# Side-chain requirements of a nanobody against an actinomycete prolyl isomerase

The target is a peptidyl-prolyl cis-trans isomerase from Actinomycetes. Its site combines a cluster of aromatic and aliphatic residues with polar side chains and exposed backbone groups.

Target sequence: MENITVTGDFGRKPSLTFENTPSEELLVEVLNEGDGQVVEAGDTIHCHYLGQIFNGGVFDNSYDRGQALSFQIGVGMVIRGWDDGLVGQRVGSRVLLSIPPEYGYGARGVPQAGIGGTDTLVFVTDILGVA

Starting nanobody (VHH) sequence: QVQLVESGGALVQPGGSLRLSCAASGFTVSAYLMRWYRQAPGKEREWVATINGANGYIAYEDSVKGRFTISRDDARNTVYLQMNSLKPEDTAVYYCAKVDSLVFRGDGYLSWGQGTQVTVSS

Modelled complex:
Amino acid sequence: MENITVTGDFGRKPSLTFENTPSEELLVEVLNEGDGQVVEAGDTIHCHYLGQIFNGGVFDNSYDRGQALSFQIGVGMVIRGWDDGLVGQRVGSRVLLSIPPEYGYGARGVPQAGIGGTDTLVFVTDILGVA
Amino acid sequence: QVQLVESGGALVQPGGSLRLSCAASGFTVSAYLMRWYRQAPGKEREWVATINGANGYIAYEDSVKGRFTISRDDARNTVYLQMNSLKPEDTAVYYCAKVDSLVFRGDGYLSWGQGTQVTVSS
Repeated sequence: MENITVTGDFGRKPSLTFENTPSEELLVEVLNEGDGQVVEAGDTIHCHYLGQIFNGGVFDNSYDRGQALSFQIGVGMVIRGWDDGLVGQRVGSRVLLSIPPEYGYGARGVPQAGIGGTDTLVFVTDILGVA
Repeated sequence: QVQLVESGGALVQPGGSLRLSCAASGFTVSAYLMRWYRQAPGKEREWVATINGANGYIAYEDSVKGRFTISRDDARNTVYLQMNSLKPEDTAVYYCAKVDSLVFRGDGYLSWGQGTQVTVSS
């Protein structure tokens, strides 16, 4: 994605810089493709991630916790942009997600976290494994 | 194991103040989004305040803005709720909660404490 620059290696907390305005579409870019098994809907996967508002602040990340997030992908357990963007990716991949509100938290946002209803969310996601 | 232990609830007169504590173990409070909720008799549990460890963001439910202050002490791994200008409608059991990740949609991804009773009565 030409308007989002990501620095840092797979498995380490990334830094993001932004230019211009976000896309209105869900965008998925593989920054570093892994060689592991393909993630299928229904799998339990383990990820490190960082979530940041486009042109805004980081609102969540697993790297500072030192503990990956484990969850079932492709079943509506997580926001739609994750389900749509991570199914089909390989274990070992770093994936960049640009998530418009429709694929995130909708027009209401998450006011309790400072996420507005028109904010585009940007995630960097390291797929560490499948259980 | 993740544990949250609330304390500091008491009987207090209207206009009084209380400070609630939420002592955490099994995780680091500064790495998570932490929330206070309350539940009055016969009512649904409602969100009161949030402190987000990732970016320092703090938010309050409208009826407590200006009266309640959420804070944390990272050295003690504890979250606080300072409650001033208490009113009878603040009477509730107050709960501390840890949010596992904002990417989850489900209600089953909060870890709760046992609660502490706050009663505001003359």

All structures and outcomes described here are computed predictions, not experimental measurements. Numbering is sequential along each chain, and residues belong to the binder unless marked as the target's.

In the starting design, CDR3 sets L102, V103 and F104 against a hydrophobic patch that includes target Y49, F59, L69, F71, W82 and F123. CDR1 meets target R65, while CDR2 reaches target V58 and F59 and the target's P111–G114 segment.

1. The N55Y mutant is predicted to be a weaker binder than the starting design. In CDR2, N55 hydrogen-bonds to the backbone of target V58. Tyrosine still rests against that residue but bonds to target N61 and D64 instead, and L102 loses contact with target A113. The new bonds apparently do not repay these losses, and N55 stays.

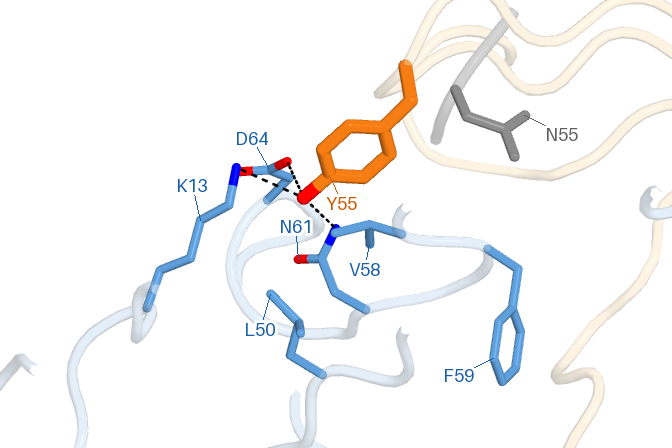
N55Y is shown near target V58, F59, N61 and D64, with the old side chain gray, the new one orange and target residues blue. The close-ups each come from a single predicted structure, whose polar contacts are dashed; some don't hold up in repeat predictions, and the text doesn't count them.

2. D107E is predicted to be binding-neutral. Neither acid at this CDR3 position makes a lasting contact with the target, so the extra methylene probably has little to act on. The mutation is not kept.

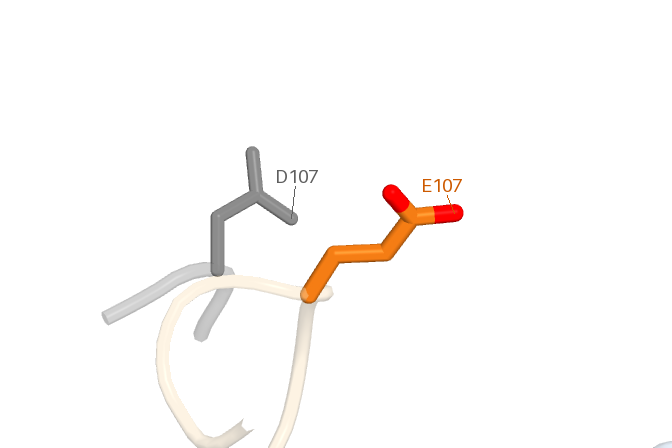
D107E is shown with no target residue near enough to be drawn.

3. With A31L, the nanobody is modelled as a tighter binder than the starting design. In CDR1, alanine touches target R65, whereas leucine lies against both target D64 and R65. Backbone hydrogen bonds from positions 31 and 100 to target R65 disappear, suggesting that broader packing on this helical stretch outweighs them. A31L is carried forward.

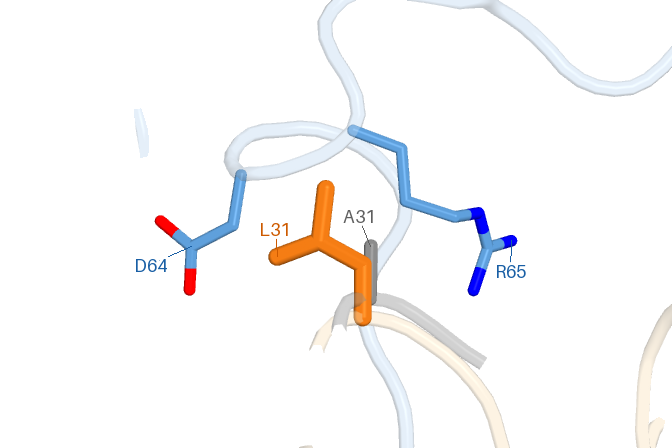
A31L is shown beside target D64 and R65.

4. If Y57Q+L102Y is introduced, the nanobody is expected to bind far worse than the best design so far. In CDR2, Y57 covers target A113 and G114 and bonds to the backbone of target P111, but glutamine holds no stable contact. In CDR3, Y102 retains leucine's contacts and adds packing against target D60 and V110, while T50 and N52 lose their bonds to the target backbone. Either ring removal or crowding could be responsible, and both mutations are discarded.

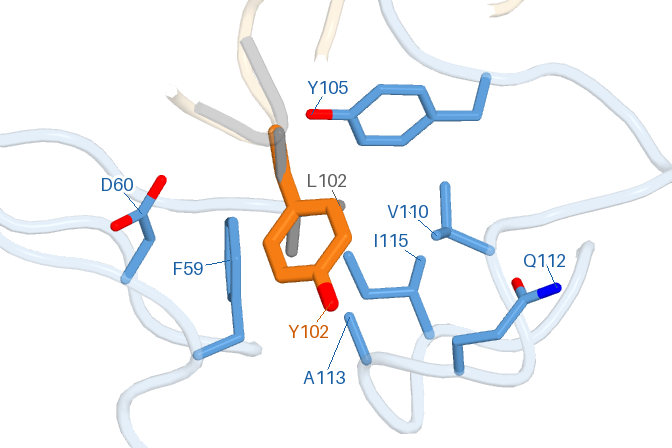
L102Y is shown among target F59, D60, Y105, V110 and A113.

5. The Y32Q+V103F mutant is predicted to be a much weaker binder than the best design so far. Glutamine preserves the CDR1 contact with target R65. V103 sits against target Y49, W82 and F123, and phenylalanine additionally reaches target L69, F71, V78 and I79. However, S101 loses its packing on target L69, and L102 its backbone bond to target D60. The ring may displace the loop, although its effect is not isolated. Neither mutation is kept.

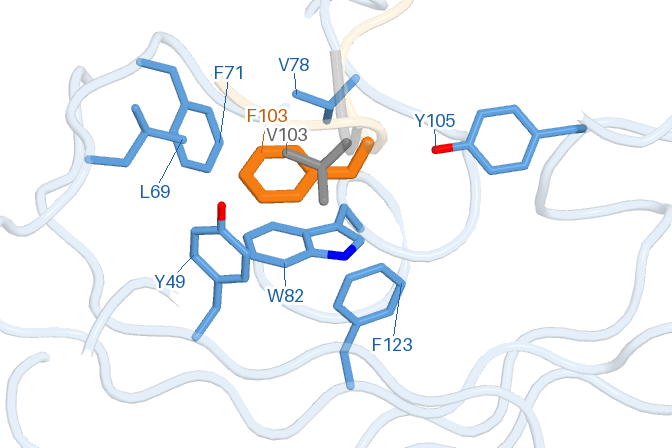
V103F is shown among target Y49, L69, F71, W82 and F123.

6. A54N is a predicted gain for binding. Alanine in CDR2 only grazes target F59 and D60, whereas asparagine packs against both and hydrogen-bonds to target N61. Y32 also gains a bond to target R65. The short amide seems to fill a gap while matching its polar edge, and A54N is carried forward.

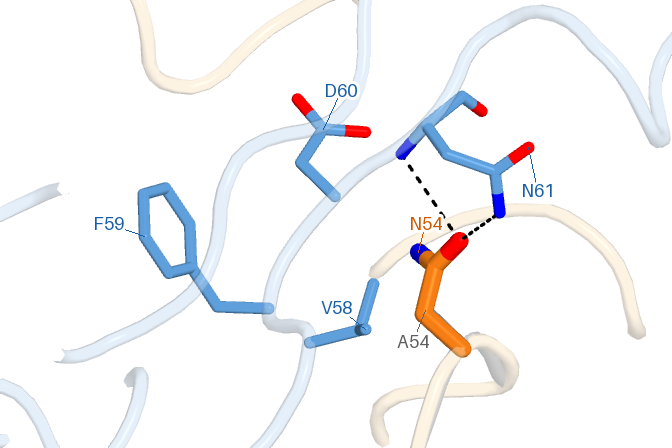
A54N is shown beside target V58, F59, D60 and N61.

7. With Y57F+D107E, the nanobody is modelled as about as tight a binder as the best design so far. Phenylalanine gives up the bond to the backbone of target P111 but still covers target Q112, A113 and G114, while E107 merely brushes target Q112. The hydroxyl of Y57 thus appears dispensable. The pair is not adopted.

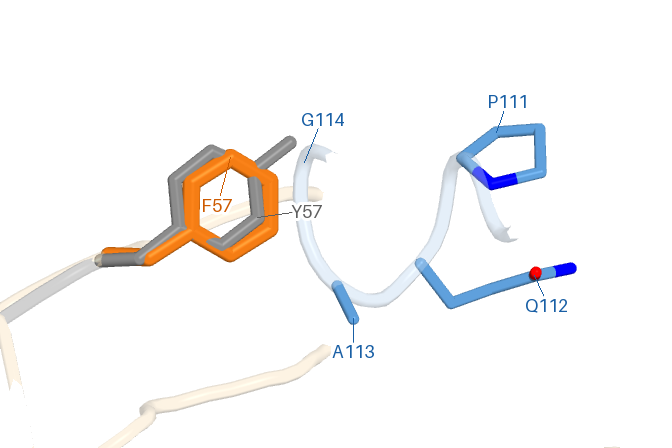
Y57F is shown against target P111, Q112, A113 and G114.

8. If L33D+F104Y is introduced, the nanobody is expected to bind better. In CDR1, aspartate largely relinquishes leucine's contact with target A113. In CDR3, tyrosine lies against target L69, F71, M77 and V78, just as phenylalanine does. These contacts do not explain the gain, and neither mutation can be credited alone. Both are carried forward.

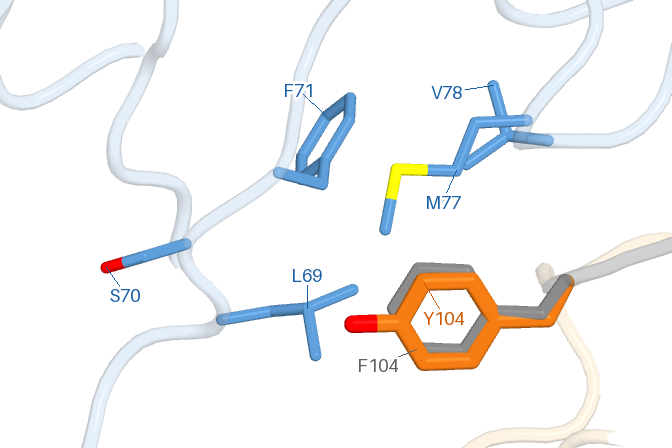
F104Y is shown beside target L69, F71, M77 and V78.

9. The D107E mutant of this updated design is predicted to bind much like the best design so far. Again, neither side chain engages the target persistently, and D107 remains.

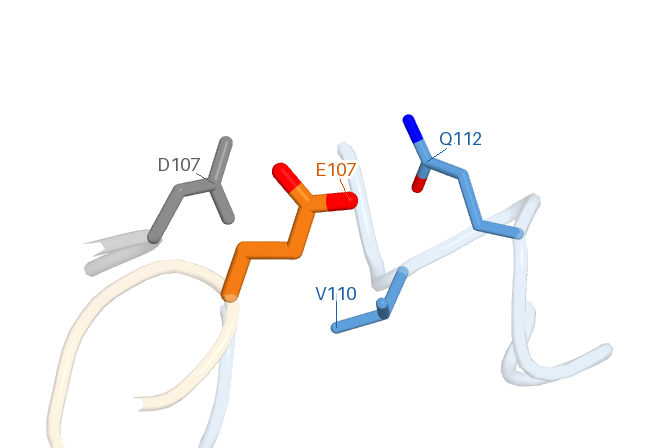
D107E is shown near target V110 and Q112.

10. Y57F+D107E is computed to be binding-neutral in this background. F57 keeps the packing on target A113 and G114 without the bond to target P111, and E107 now hydrogen-bonds to target Q112. The exchanged bonds may cancel, or both may matter little. Neither mutation is retained from this mutant.

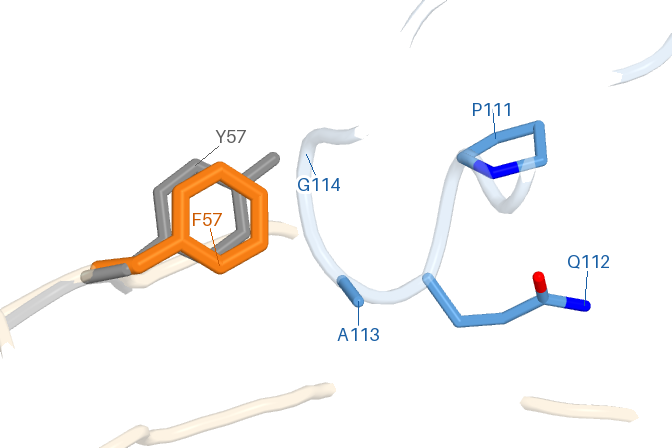
Y57F is shown alongside the target's P111–G114 segment.

11. With R35K, the nanobody is modelled as a looser binder than the best design so far. This CDR1 arginine packs against target Q112, whereas lysine hydrogen-bonds to it. Some contacts form elsewhere, but T50 loses its bond to the backbone of target Q112 and Y32 its bond to target R65. Because the charge is unchanged, arginine's reach or flat shape probably matters. R35 stays.

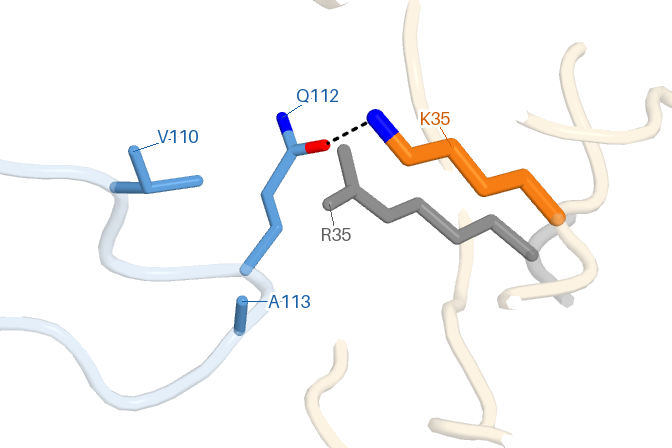
R35K is shown near target V110, Q112 and A113.

12. If L102Y+R105M is introduced, the nanobody is expected to bind about as well as the best design so far. Y102 adds packing on target D60. Further along CDR3, methionine loses arginine's bonds to the backbone of target G76 and V78, but keeps the main-chain bond with target M77 and lies against target V78 and I79. Tolerance of Y102 here points toward Y57Q as the liability in mutant 4, although the background differs and compensation is possible. The pair is not kept.

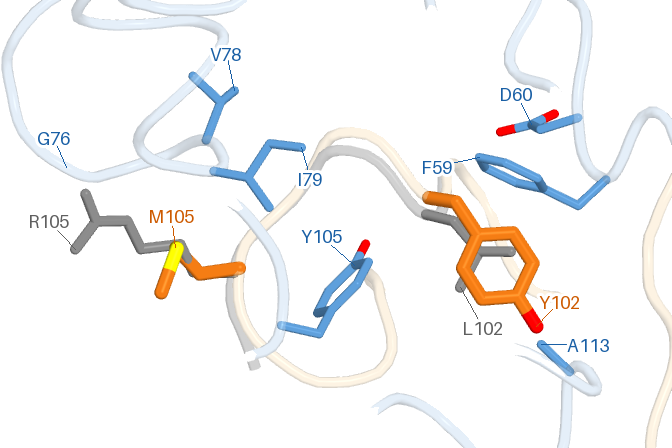
L102Y+R105M is shown with target F59, D60, G76, V78, I79 and A113.

13. The N54K mutant is predicted to be a far weaker binder than the best design so far. Lysine forms a salt bridge with target D64 but abandons asparagine's packing on target F59 and D60 and its bonds to target N61. N55 also stops packing against target V58. A flexible ion pair seems a poor substitute for a close-fitting amide, and N54 stays.

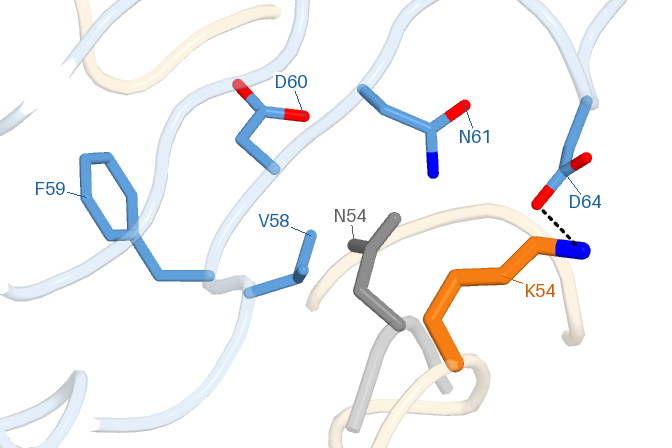
N54K is shown near target F59, D60, N61 and D64.

14. T50L is a large predicted loss for binding. In CDR2, threonine hydrogen-bonds to the backbone of target Q112. Leucine can only pack against that residue, and N55 loses its packing on target V58. The larger, nonpolar side chain plausibly leaves a backbone group without a partner. T50 is retained.

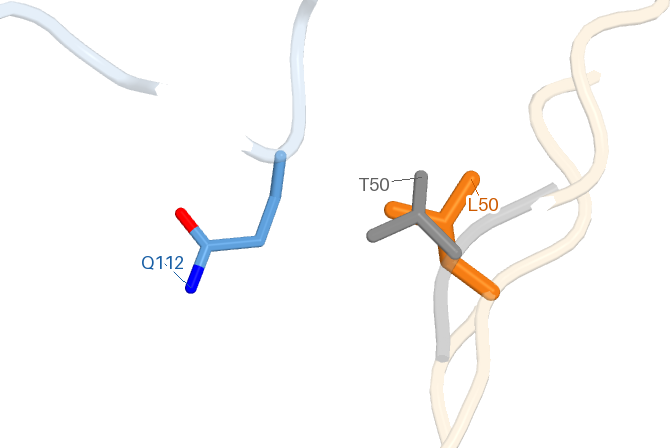
T50L is shown beside target Q112.

15. With T50N+N52F, the nanobody is modelled as a much looser binder than the best design so far. N50 preserves the bond to the backbone of target Q112 and adds packing there. Also in CDR2, F52 trades a bond to the backbone of target F59 for packing on target F59 and D60, while Y32, N54 and N55 each lose an interaction. The ring may disturb the neighbouring asparagines, but T50N could contribute too. Both are discarded.

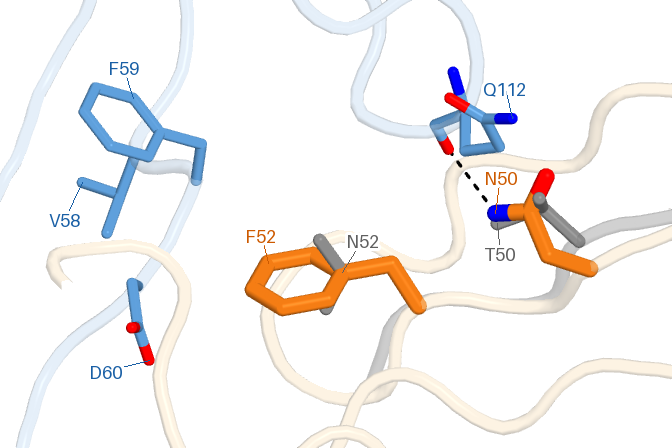
T50N+N52F is shown with target V58, F59, D60 and Q112.

16. If Y57F+Y109R is introduced, the nanobody is expected to bind better. F57 again covers target A113 and G114 without bonding to target P111. In CDR3, Y109 only skims target M77, and arginine finds no lasting partner. Elsewhere, R105 gains a salt bridge with target D83, L102 packs against target D60, and the backbone of Y104 bonds to target Y105. Since the earlier Y57F pairs are neutral, an indirect effect of Y109R on CDR3 is plausible, though it is never tested alone. Both are kept.

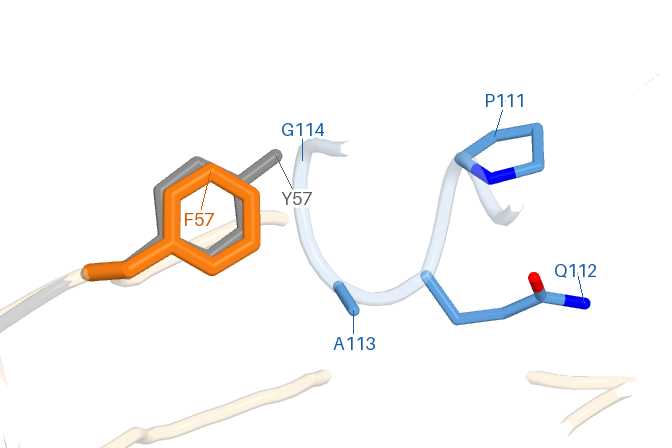
Y57F is shown next to target P111, Q112, A113 and G114.

The best design overall is mutant 16, which carries A31L+L33D+A54N+Y57F+F104Y+Y109R. It is predicted to bind far better than the starting nanobody, and its interface is modelled with confidence.

Final sequence: QVQLVESGGALVQPGGSLRLSCAASGFTVSLYDMRWYRQAPGKEREWVATINGNNGFIAYEDSVKGRFTISRDDARNTVYLQMNSLKPEDTAVYYCAKVDSLVYRGDGRLSWGQGTQVTVSS

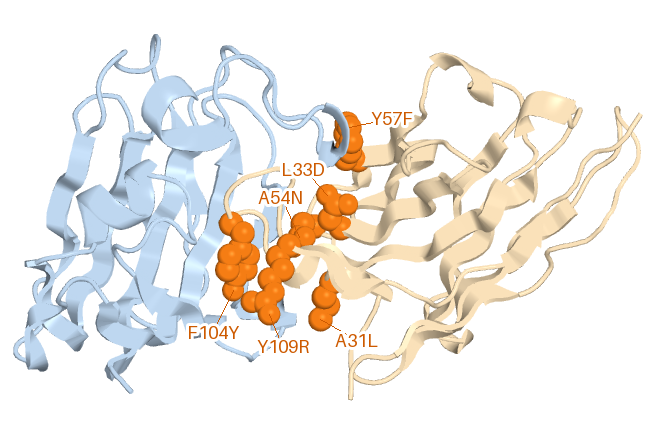
The final complex is shown with the target pale blue, the binder pale orange and the side chains that differ from the start as orange spheres.

Against this target, the predictions favor a CDR3 that covers the hydrophobic patch while bonding through its own backbone. The preferred arrangement has leucine at 102, a compact valine at 103, an aromatic ring at 104 and arginine at 105, although Y102 and M105 are tolerated together. In CDR2, they favor short polar residues: T50 for the backbone of target Q112, and N52, N54 and N55 for the target's V58–N61 stretch. Position 57 appears to need a ring against target A113 and G114, with or without a hydroxyl. In CDR1, leucine at 31 suits target D64 and R65, and arginine at 35 suits target Q112. D33 with Y104, and F57 with R109, are supported as gains only in pairs.

The predictions disfavor lysine at 35 or 54, leucine at 50 and tyrosine at 55. Paired mutants also cast doubt on phenylalanine at 52 or 103 and glutamine at 57. In CDR2 especially, the models argue against adding bulk at the expense of a short side chain's hydrogen bond to the target backbone.